# Minibinder mutations against aspercryptin biosynthesis cluster protein B

Target sequence, from Eurotiales (possibly one domain of the protein): MRMANRIGAGRKSALQLSHLRTRLTSSAAAVATAPTLDPAPVPAPAAAPREWLVLFPDMPNVLDRRLEIRPRHSPNFVRLHKEQWVTWAGPIFEKHTFPGNPRRPFKGSVMVVNDVSKEQIWERLKSDPYIQERIWDLDNARVIPFVTNMRRTPKK

Starting minibinder, 88 residues: MEEKFYKRVEKLKEKYLNDEEAILFDALQSAAAVKIKKKKGLSFVLAAFKVEAKHFKKMGPEGEEQLKIYNKYIKKVAKIEKELKEEE

Folding the sequences together gives this model.
């Protein structure tokens, strides 16, 4: 029972398959095809991507299900990080435990993403197993305009 | 007992896996941990790997990229498990 299907999409184009539904904000559209009939000088530039802080709390009582389907969720984030759409991310826990604990008490996820609008962020994430399987509590999700001012590079 | 084992696994992940591979391995450990709770004594990473590889294989072309990623790492996973068994 899964919807993570991108068959036939053009390369890297996330625009083609928003057939699920429009969210709170108006249908923010596919970006690429805004034709003009006049051969004008350069059209107005499309909005540049900006950073957004995205926080997804987990639904109550989902830990075992979250752990079970995590292998289907994590490869998507590895890909999004390689594309530099996600620039950092990580899980949120109820508390820290020992390193490598496979039963860490997950309670949410946080990420910094680069996109032009909340609507496009939703389009990128709507097929994530944690959304499809209701691991993330979307009613309490936050998508917040953000700027990274400082980032620590691990010392070597 | 269990804590010591997973801490050792973390060191082997650092030794043999890059960051992306470690994230995928960690996800498999989590899935296996759920199954171990309900079954005795299975090798937790191989069992989880088999489950997820079957899932991507059944997806057909849609899962082909993910299946390729899992197959690419299979040698590293086997090497980690071999070292864990030999160090006891």
């Amino acid at each position: 029972m899964r919807m993570a299907n991108r068959i036939g999409a053009g390369r890297k184009s996330a625009l083609q398959l928003s057939h699920l539904r429009t969210r709170l904000t108006s249908s923010a559209a596919a970006v690429a095809t805004a034709p003009t009939l006049d051969p004008a000088p350069v059209p107005a530039p499309a909005a540049a991507p900006r950073e957004w802080l995205v926080l997804f709390p987990d639904m109550p009582n989902v830990l075992d299900r979250r752990l079970e389907i995590r292998p289907r969720h994590s490869p998507n984030f590895v890909r999004l990080h390689k594309e530099q759409w996600v620039t950092w991310a990580g899980p949120i826990f109820e508390k820290h435990t020992f390193p490598g604990n496979p039963r860490r008490p997950f309670k949410g996820s946080v990420m910094v993403v680069n996109d032009v609008s909340k609507e496009q962020i939703w389009e990128r994430l709507k097929s994530d197993p944690y959304i499809q399987e209701r691991i993330w509590d979307l009613d309490n999700a936050r998508v917040i305009p953000f700027v990274t001012n400082m980032r620590r590079t691990p010392k070597k | 007992m269990e804590e010591k084992f997973y801490k050792r696994v973390e060191k082997l992940k650092e030794k043999y896996l890059n960051d992306e591979e470690a994230i995928l391995f960690d996800a498999l450990q989590s899935a296996a941990a759920v199954k171990i709770k309900k079954k005795k004594g299975l090798s937790f990473v191989l069992a989880a790997f088999k489950v997820e590889a079957k899932h991507f294989k059944k997806m057909g072309p849609e899962g082909e990229e993910q299946l390729k990623i899992y197959n690419k790492y299979i040698k590293k996973v086997a090497k980690i498990e071999k070292e864990l068994k030999e160090e006891e």

The target site combines a helical stretch, including L67, E68, R70, P71, R72, S74, P75, V78 and K82, with a loop spanning F98 to R104. The binder's helix 2 runs along the helical stretch and reaches the loop. Helix 1 meets the loop too, while helices 3 and 4 lie near the target's P71, R72 and P75.

All structures and binding effects here are computational predictions, with no experimental measurements behind them. Each design is compared with its parent, the best design up to that point.

## L24->I and E52->M

Together, L24->I and E52->M leave predicted binding about the same, so the parent stays. In helix 2, L24 touches the target's S74, P75 and V78, whereas isoleucine reaches only P75. In helix 3, methionine gives up E52's contact with target P71 and its salt bridge to R72. These contacts appear dispensable here, unless the mutations offset each other.

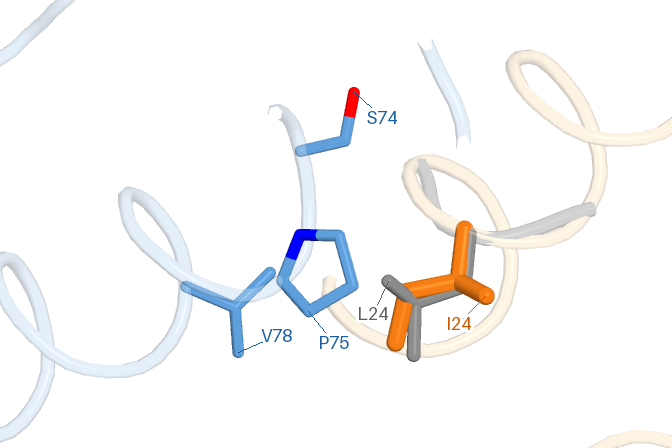
L24->I beside target S74, P75 and V78, with the old side chain gray, the new one orange and target residues blue. In every panel, a dashed line is a polar contact in that particular model; some don't hold up in repeat predictions, and the text doesn't count them.

## L42->M

L42->M is predicted to strengthen binding, and this design becomes the parent. Neither side chain at this binder loop position makes steady contact with the target, so the contacts do not explain the gain.

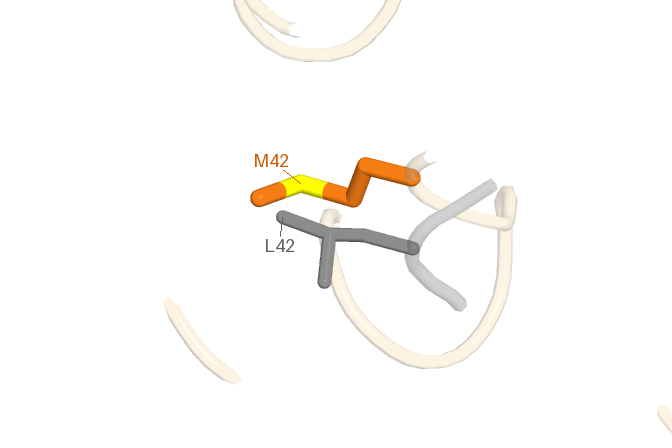
L42->M, with no target residue close enough to draw.

## Y73->I

Computed binding goes up with Y73->I in helix 4, and the mutation is carried forward. Neither residue steadily touches the target, but contacts shift elsewhere. Binder Q29 gains contact with target P102, and binder Y70 rests against P71 and hydrogen-bonds to its backbone. Binder D26 loses its bonds to target R70 and R104. The smaller side chain may act indirectly, by changing how the binder's helices sit.

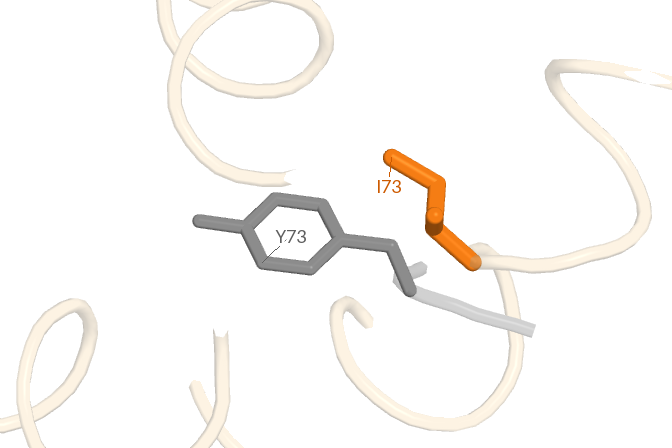
Y73->I, with the old binder laid onto the new pose and no target residue close enough to draw.

## S30->D

With S30->D in helix 2, predicted binding is much weaker, and serine stays. S30 lies against the target's L67 and R70 and hydrogen-bonds to R70. Aspartate keeps both neighbors and forms a salt bridge with R70, while binder Q29, K35 and E52 lose contacts. The new charge pair may not repay the cost of fitting a larger, charged group beside a leucine.

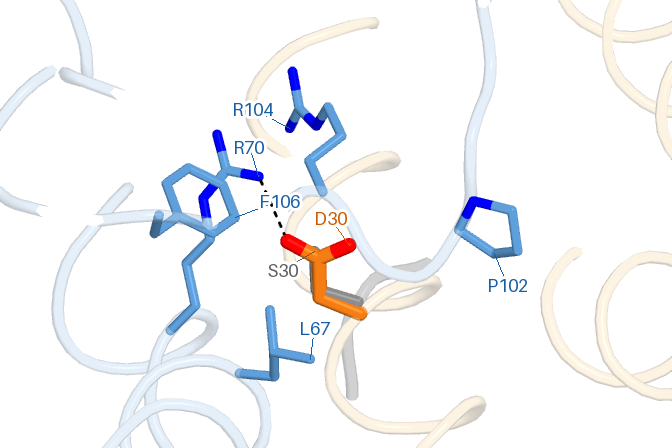
S30->D among target L67, R70, P102, R104 and F106.

## E52->Q

The E52->Q design is predicted to bind far more weakly and is set aside. Glutamine loses the contact with target P71 and the salt bridge to R72, and binder F56 also leaves R72. Lost charge is an incomplete explanation, since uncharged methionine is tolerated alongside L24->I.

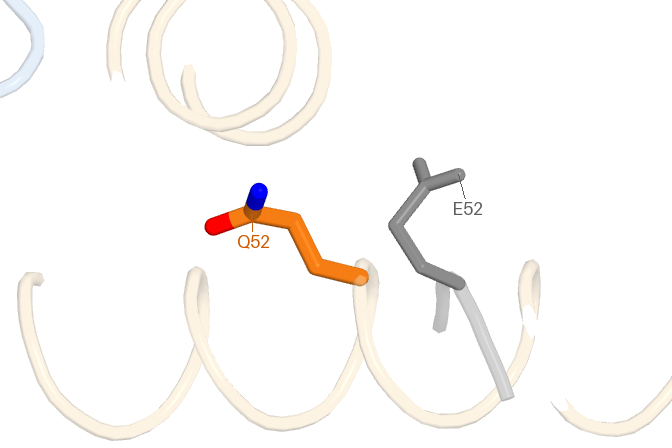
E52->Q, with the old binder laid onto the new pose and no target residue close enough to draw.

## I23->E and V77->I

Combining I23->E and V77->I is predicted to strengthen binding, and both pass into the new parent. In helix 2, I23 touches target V78; glutamate instead forms a salt bridge with R70 and a hydrogen bond with S74. Binder E20 also gains contact with target H81. Position 77, in helix 4, has no steady target contact either way. Glutamate suits its polar partners, but the gain cannot be assigned to either mutation alone.

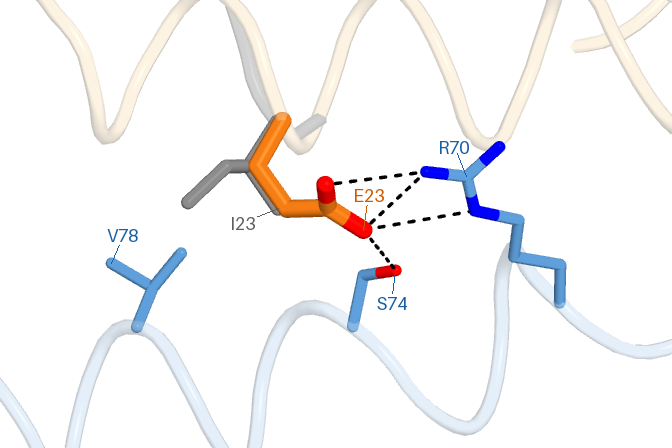
I23->E near target R70, S74 and V78.

## A33->V

A33->V in helix 2 makes computed binding fall sharply, so alanine remains. A33 sits against target P102 and hydrogen-bonds to R103 through its backbone. Valine touches both but loses that bond, and binder K35, E52 and F56 lose contacts too. Its branched side chain probably prevents a close approach to the target loop.

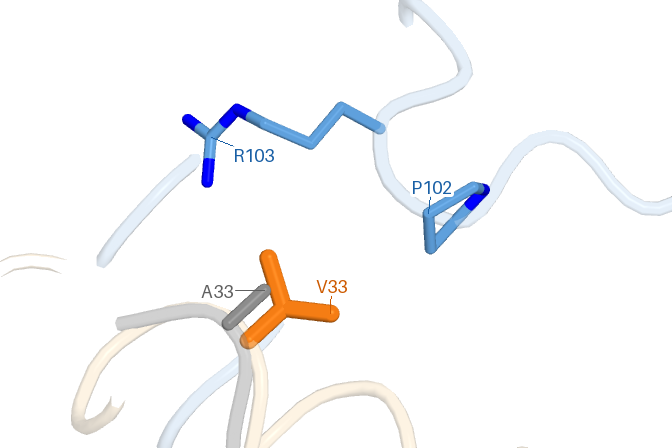
A33->V beside target P102 and R103.

## S30->Y

Predicted binding is far weaker with S30->Y, which is not kept. Tyrosine retains contact with target L67 and reaches P102 and F106, but loses serine's hydrogen bond to R70. The backbone hydrogen bond between binder A31 and target L67 also disappears. Taken with the aspartate result, this suggests a tight space suited to a small, neutral side chain.

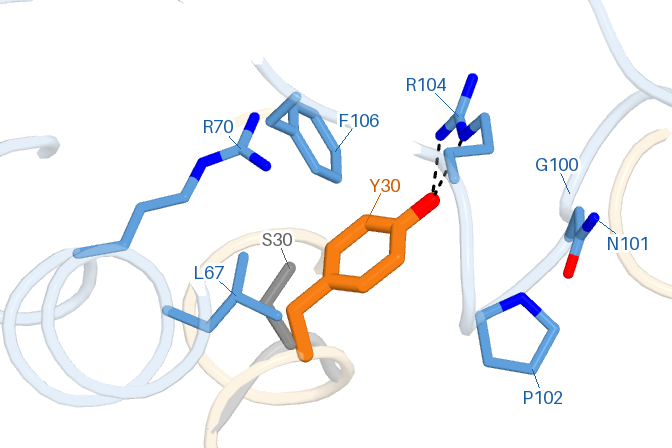
S30->Y among target L67, R70, G100, N101, P102, R104 and F106.

## E23->M and Q29->T

The helix 2 pair E23->M and Q29->T is predicted to weaken binding greatly, leaving the parent unchanged. Methionine lies against target S74, F77 and V78 but cannot reproduce glutamate's bonds to R70 and S74. Threonine only grazes target P102, which the longer glutamine contacts. Either loss could matter.

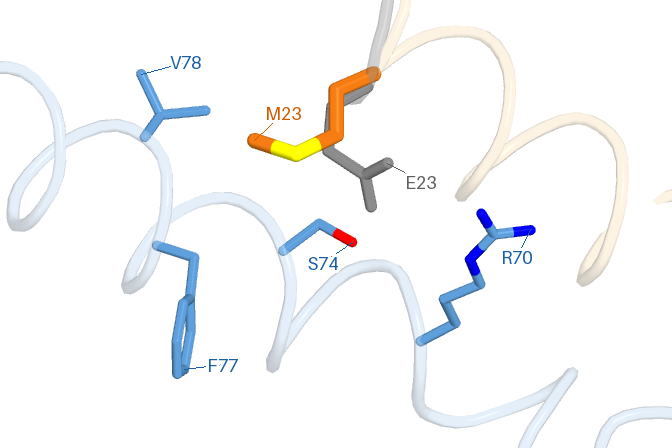
E23->M near target R70, S74, F77 and V78.

## E52->K and F56->Y

Computed binding goes down with E52->K and F56->Y in helix 3, and neither is retained. In this parent, E52 touches target P71 and F56 touches R72; neither replacement holds a steady contact. Binder Q66 and I69 also leave target P75. Lysine could be repelled by R72, though the two mutations' effects cannot be separated.

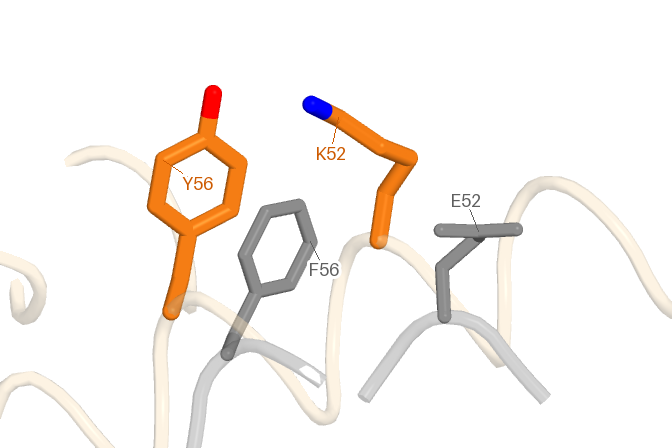
E52->K and F56->Y, with the old binder laid onto the new pose and no target residue close enough to draw.

## E20->M and F56->Q

With E20->M and F56->Q, the design is predicted to bind much more weakly, and the parent stands. E20, in helix 2, touches target V78, hydrogen-bonds to H81 and forms a salt bridge with K82. Methionine keeps only V78. Glutamine loses F56's contact with target R72. Both the missing carboxylate and the missing ring are plausible causes.

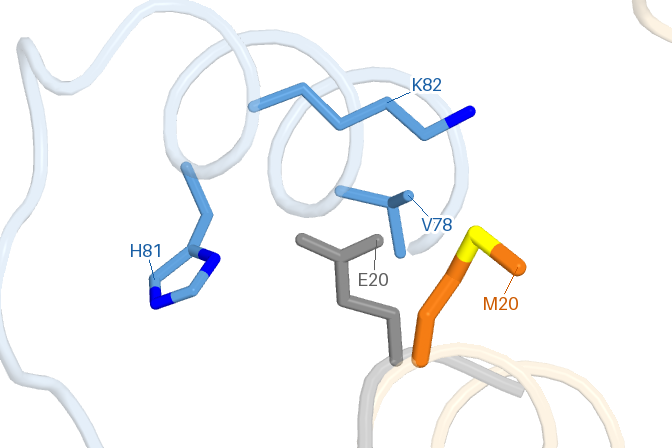
E20->M beside target V78, H81 and K82.

## A27->F

A27->F is predicted to weaken binding severely and is dropped. In helix 2, A27 fits against the target's R70 and P71. A phenyl ring probably has no room there, but the mutant cannot be placed reliably on the target, so its contacts are unknown.

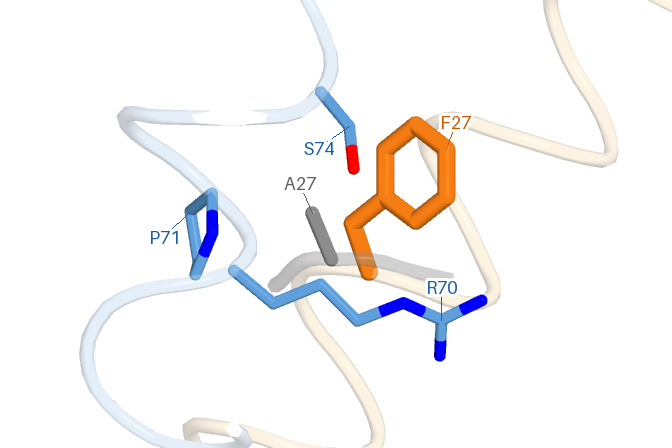
A27->F near target R70, P71 and S74.

## K35->Y

Computed binding drops steeply with K35->Y in helix 2, so lysine stays. Both residues touch target E68, and the contacts do not explain the drop. Losing a positive charge near that glutamate may contribute, although the parent shows no salt bridge there.

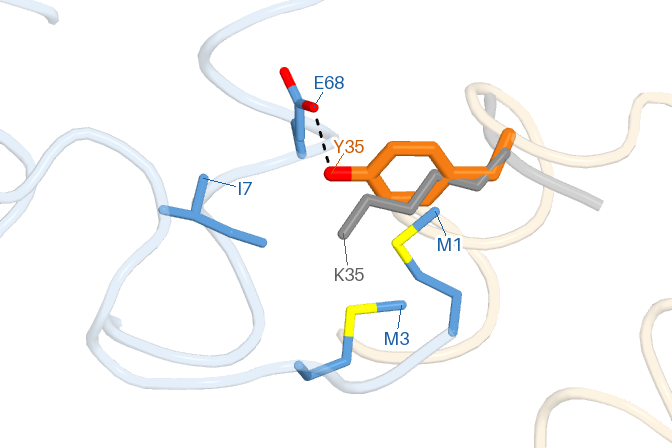
K35->Y with target M1, M3, I7 and E68.

## E3->Y

The E3->Y design, mutated in helix 1, has much weaker predicted binding and is discarded. Tyrosine touches target F98 just as glutamate does, while binder K35, E52 and F56 lose their contacts with target E68, P71 and R72. Pairing the aromatic rings may shift the binder at the expense of the helical site.

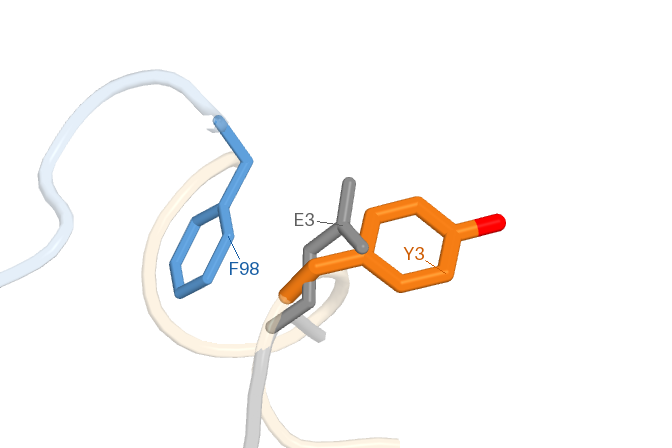
E3->Y beside target F98.

## Y6->H

Y6->H in helix 1 is predicted to weaken binding substantially, and tyrosine is retained. Both rings contact the target's F98 and P102, so the contacts alone give no explanation. The smaller, more polar histidine may cover these nonpolar residues less well.

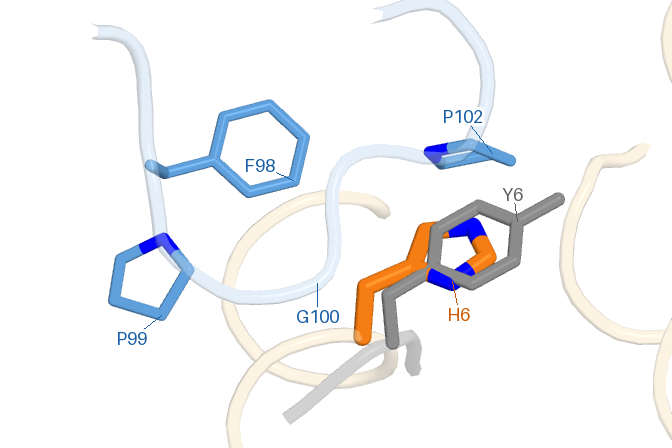
Y6->H against target F98, P99, G100 and P102.

## Y6->F and E10->V

Predicted binding is weaker with Y6->F and E10->V in helix 1, and the parent is kept. Phenylalanine preserves the contacts with target F98 and P102 and adds G100. Valine touches target P99 in place of E10's partner, G100. Farther away, binder E52, F56 and Q66 lose contacts. Making this face more hydrophobic brings no predicted benefit, though either mutation could be responsible.

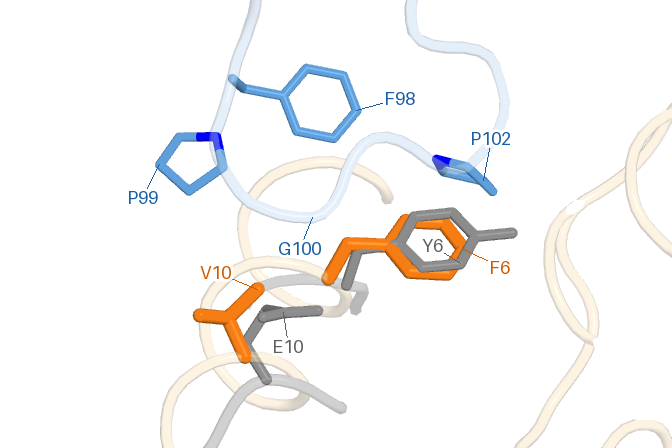
Y6->F and E10->V along target F98, P99, G100 and P102.

## E52->A

E52->A sends computed binding sharply down and is not adopted. Alanine loses the contact with target P71. Binder K35 and F56 lose contacts as well, and binder E20 loses its salt bridge to target K82. Glutamine, lysine and methionine also lose P71, with differing outcomes, so that contact cannot by itself explain the preference at this position.

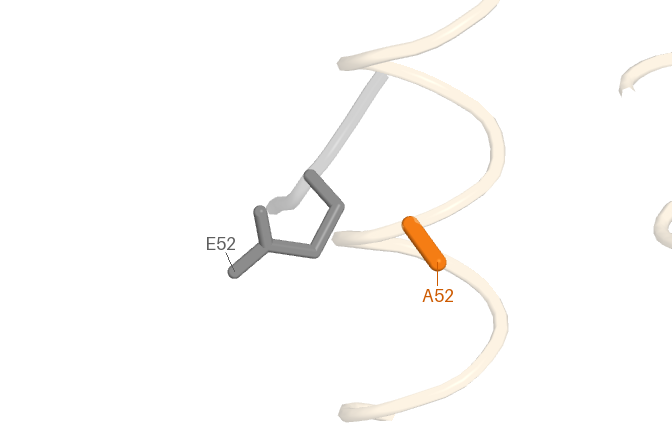
E52->A, with the old binder laid onto the new pose and no target residue close enough to draw.

## K35->R

The K35->R design is predicted to bind far more weakly, so the parent stays. Arginine keeps the positive charge but loses steady contact with target E68, and binder E52, F56 and Q66 also disengage. Given the tyrosine result, lysine's slender, flexible shape may matter, since charge alone is insufficient.

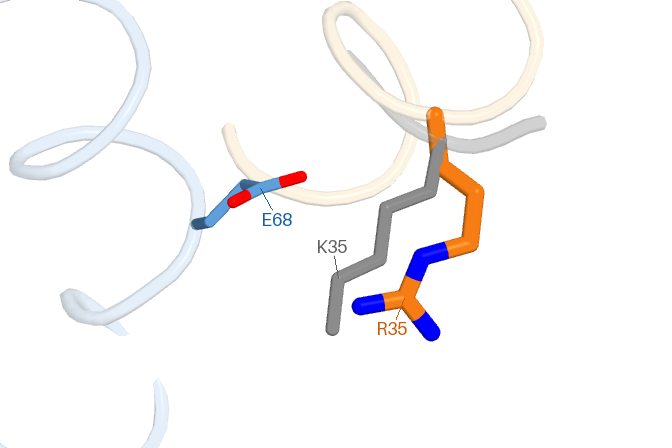
K35->R near target E68.

## The resulting design

The best design carries I23->E, L42->M, Y73->I and V77->I. It is predicted to bind much more tightly than the starting minibinder, and its modelled interface is confident.

Final sequence: MEEKFYKRVEKLKEKYLNDEEAELFDALQSAAAVKIKKKKGMSFVLAAFKVEAKHFKKMGPEGEEQLKIYNKIIKKIAKIEKELKEEE

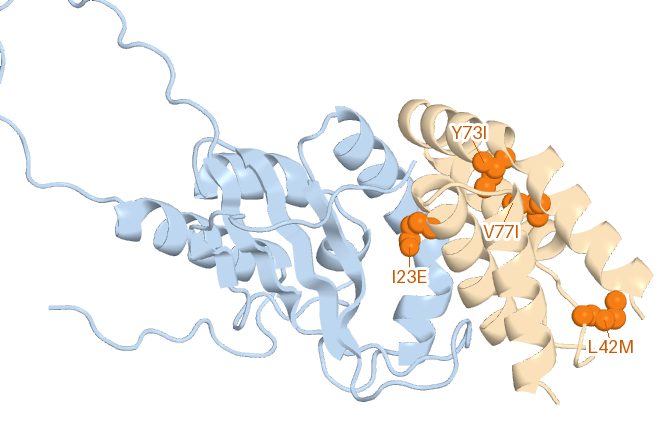
The final complex, with the target pale blue, the binder pale orange and side chains that differ from the start as orange spheres.

## What the target wants from a binder

The predictions favor a close fit along binder helix 2. Keep side chains small at A27, against target R70 and P71; at S30, between L67 and R70; and at A33, beside P102 and R103. Around this core, they favor lysine at binder position 35 facing target E68, and glutamates at 20, facing H81 and K82, and 23, facing R70 and S74. The evidence for these glutamates comes only from paired mutations.

At the target's F98 loop, the predictions favor retaining binder E3 and Y6. Near target P71 and R72, they favor binder E52 and F56, though F56 is never changed alone. Binder Q66, I69 and Y70 cover target P75 but are untested. Away from the interface, binder M42 and I73 each improve predicted binding, while I77's contribution is unresolved.

Avoid bulk at the small helix 2 positions, and be wary of adding a salt bridge or aromatic contact for its own sake. In these models, such local gains often come with lost contacts elsewhere and weaker predicted binding.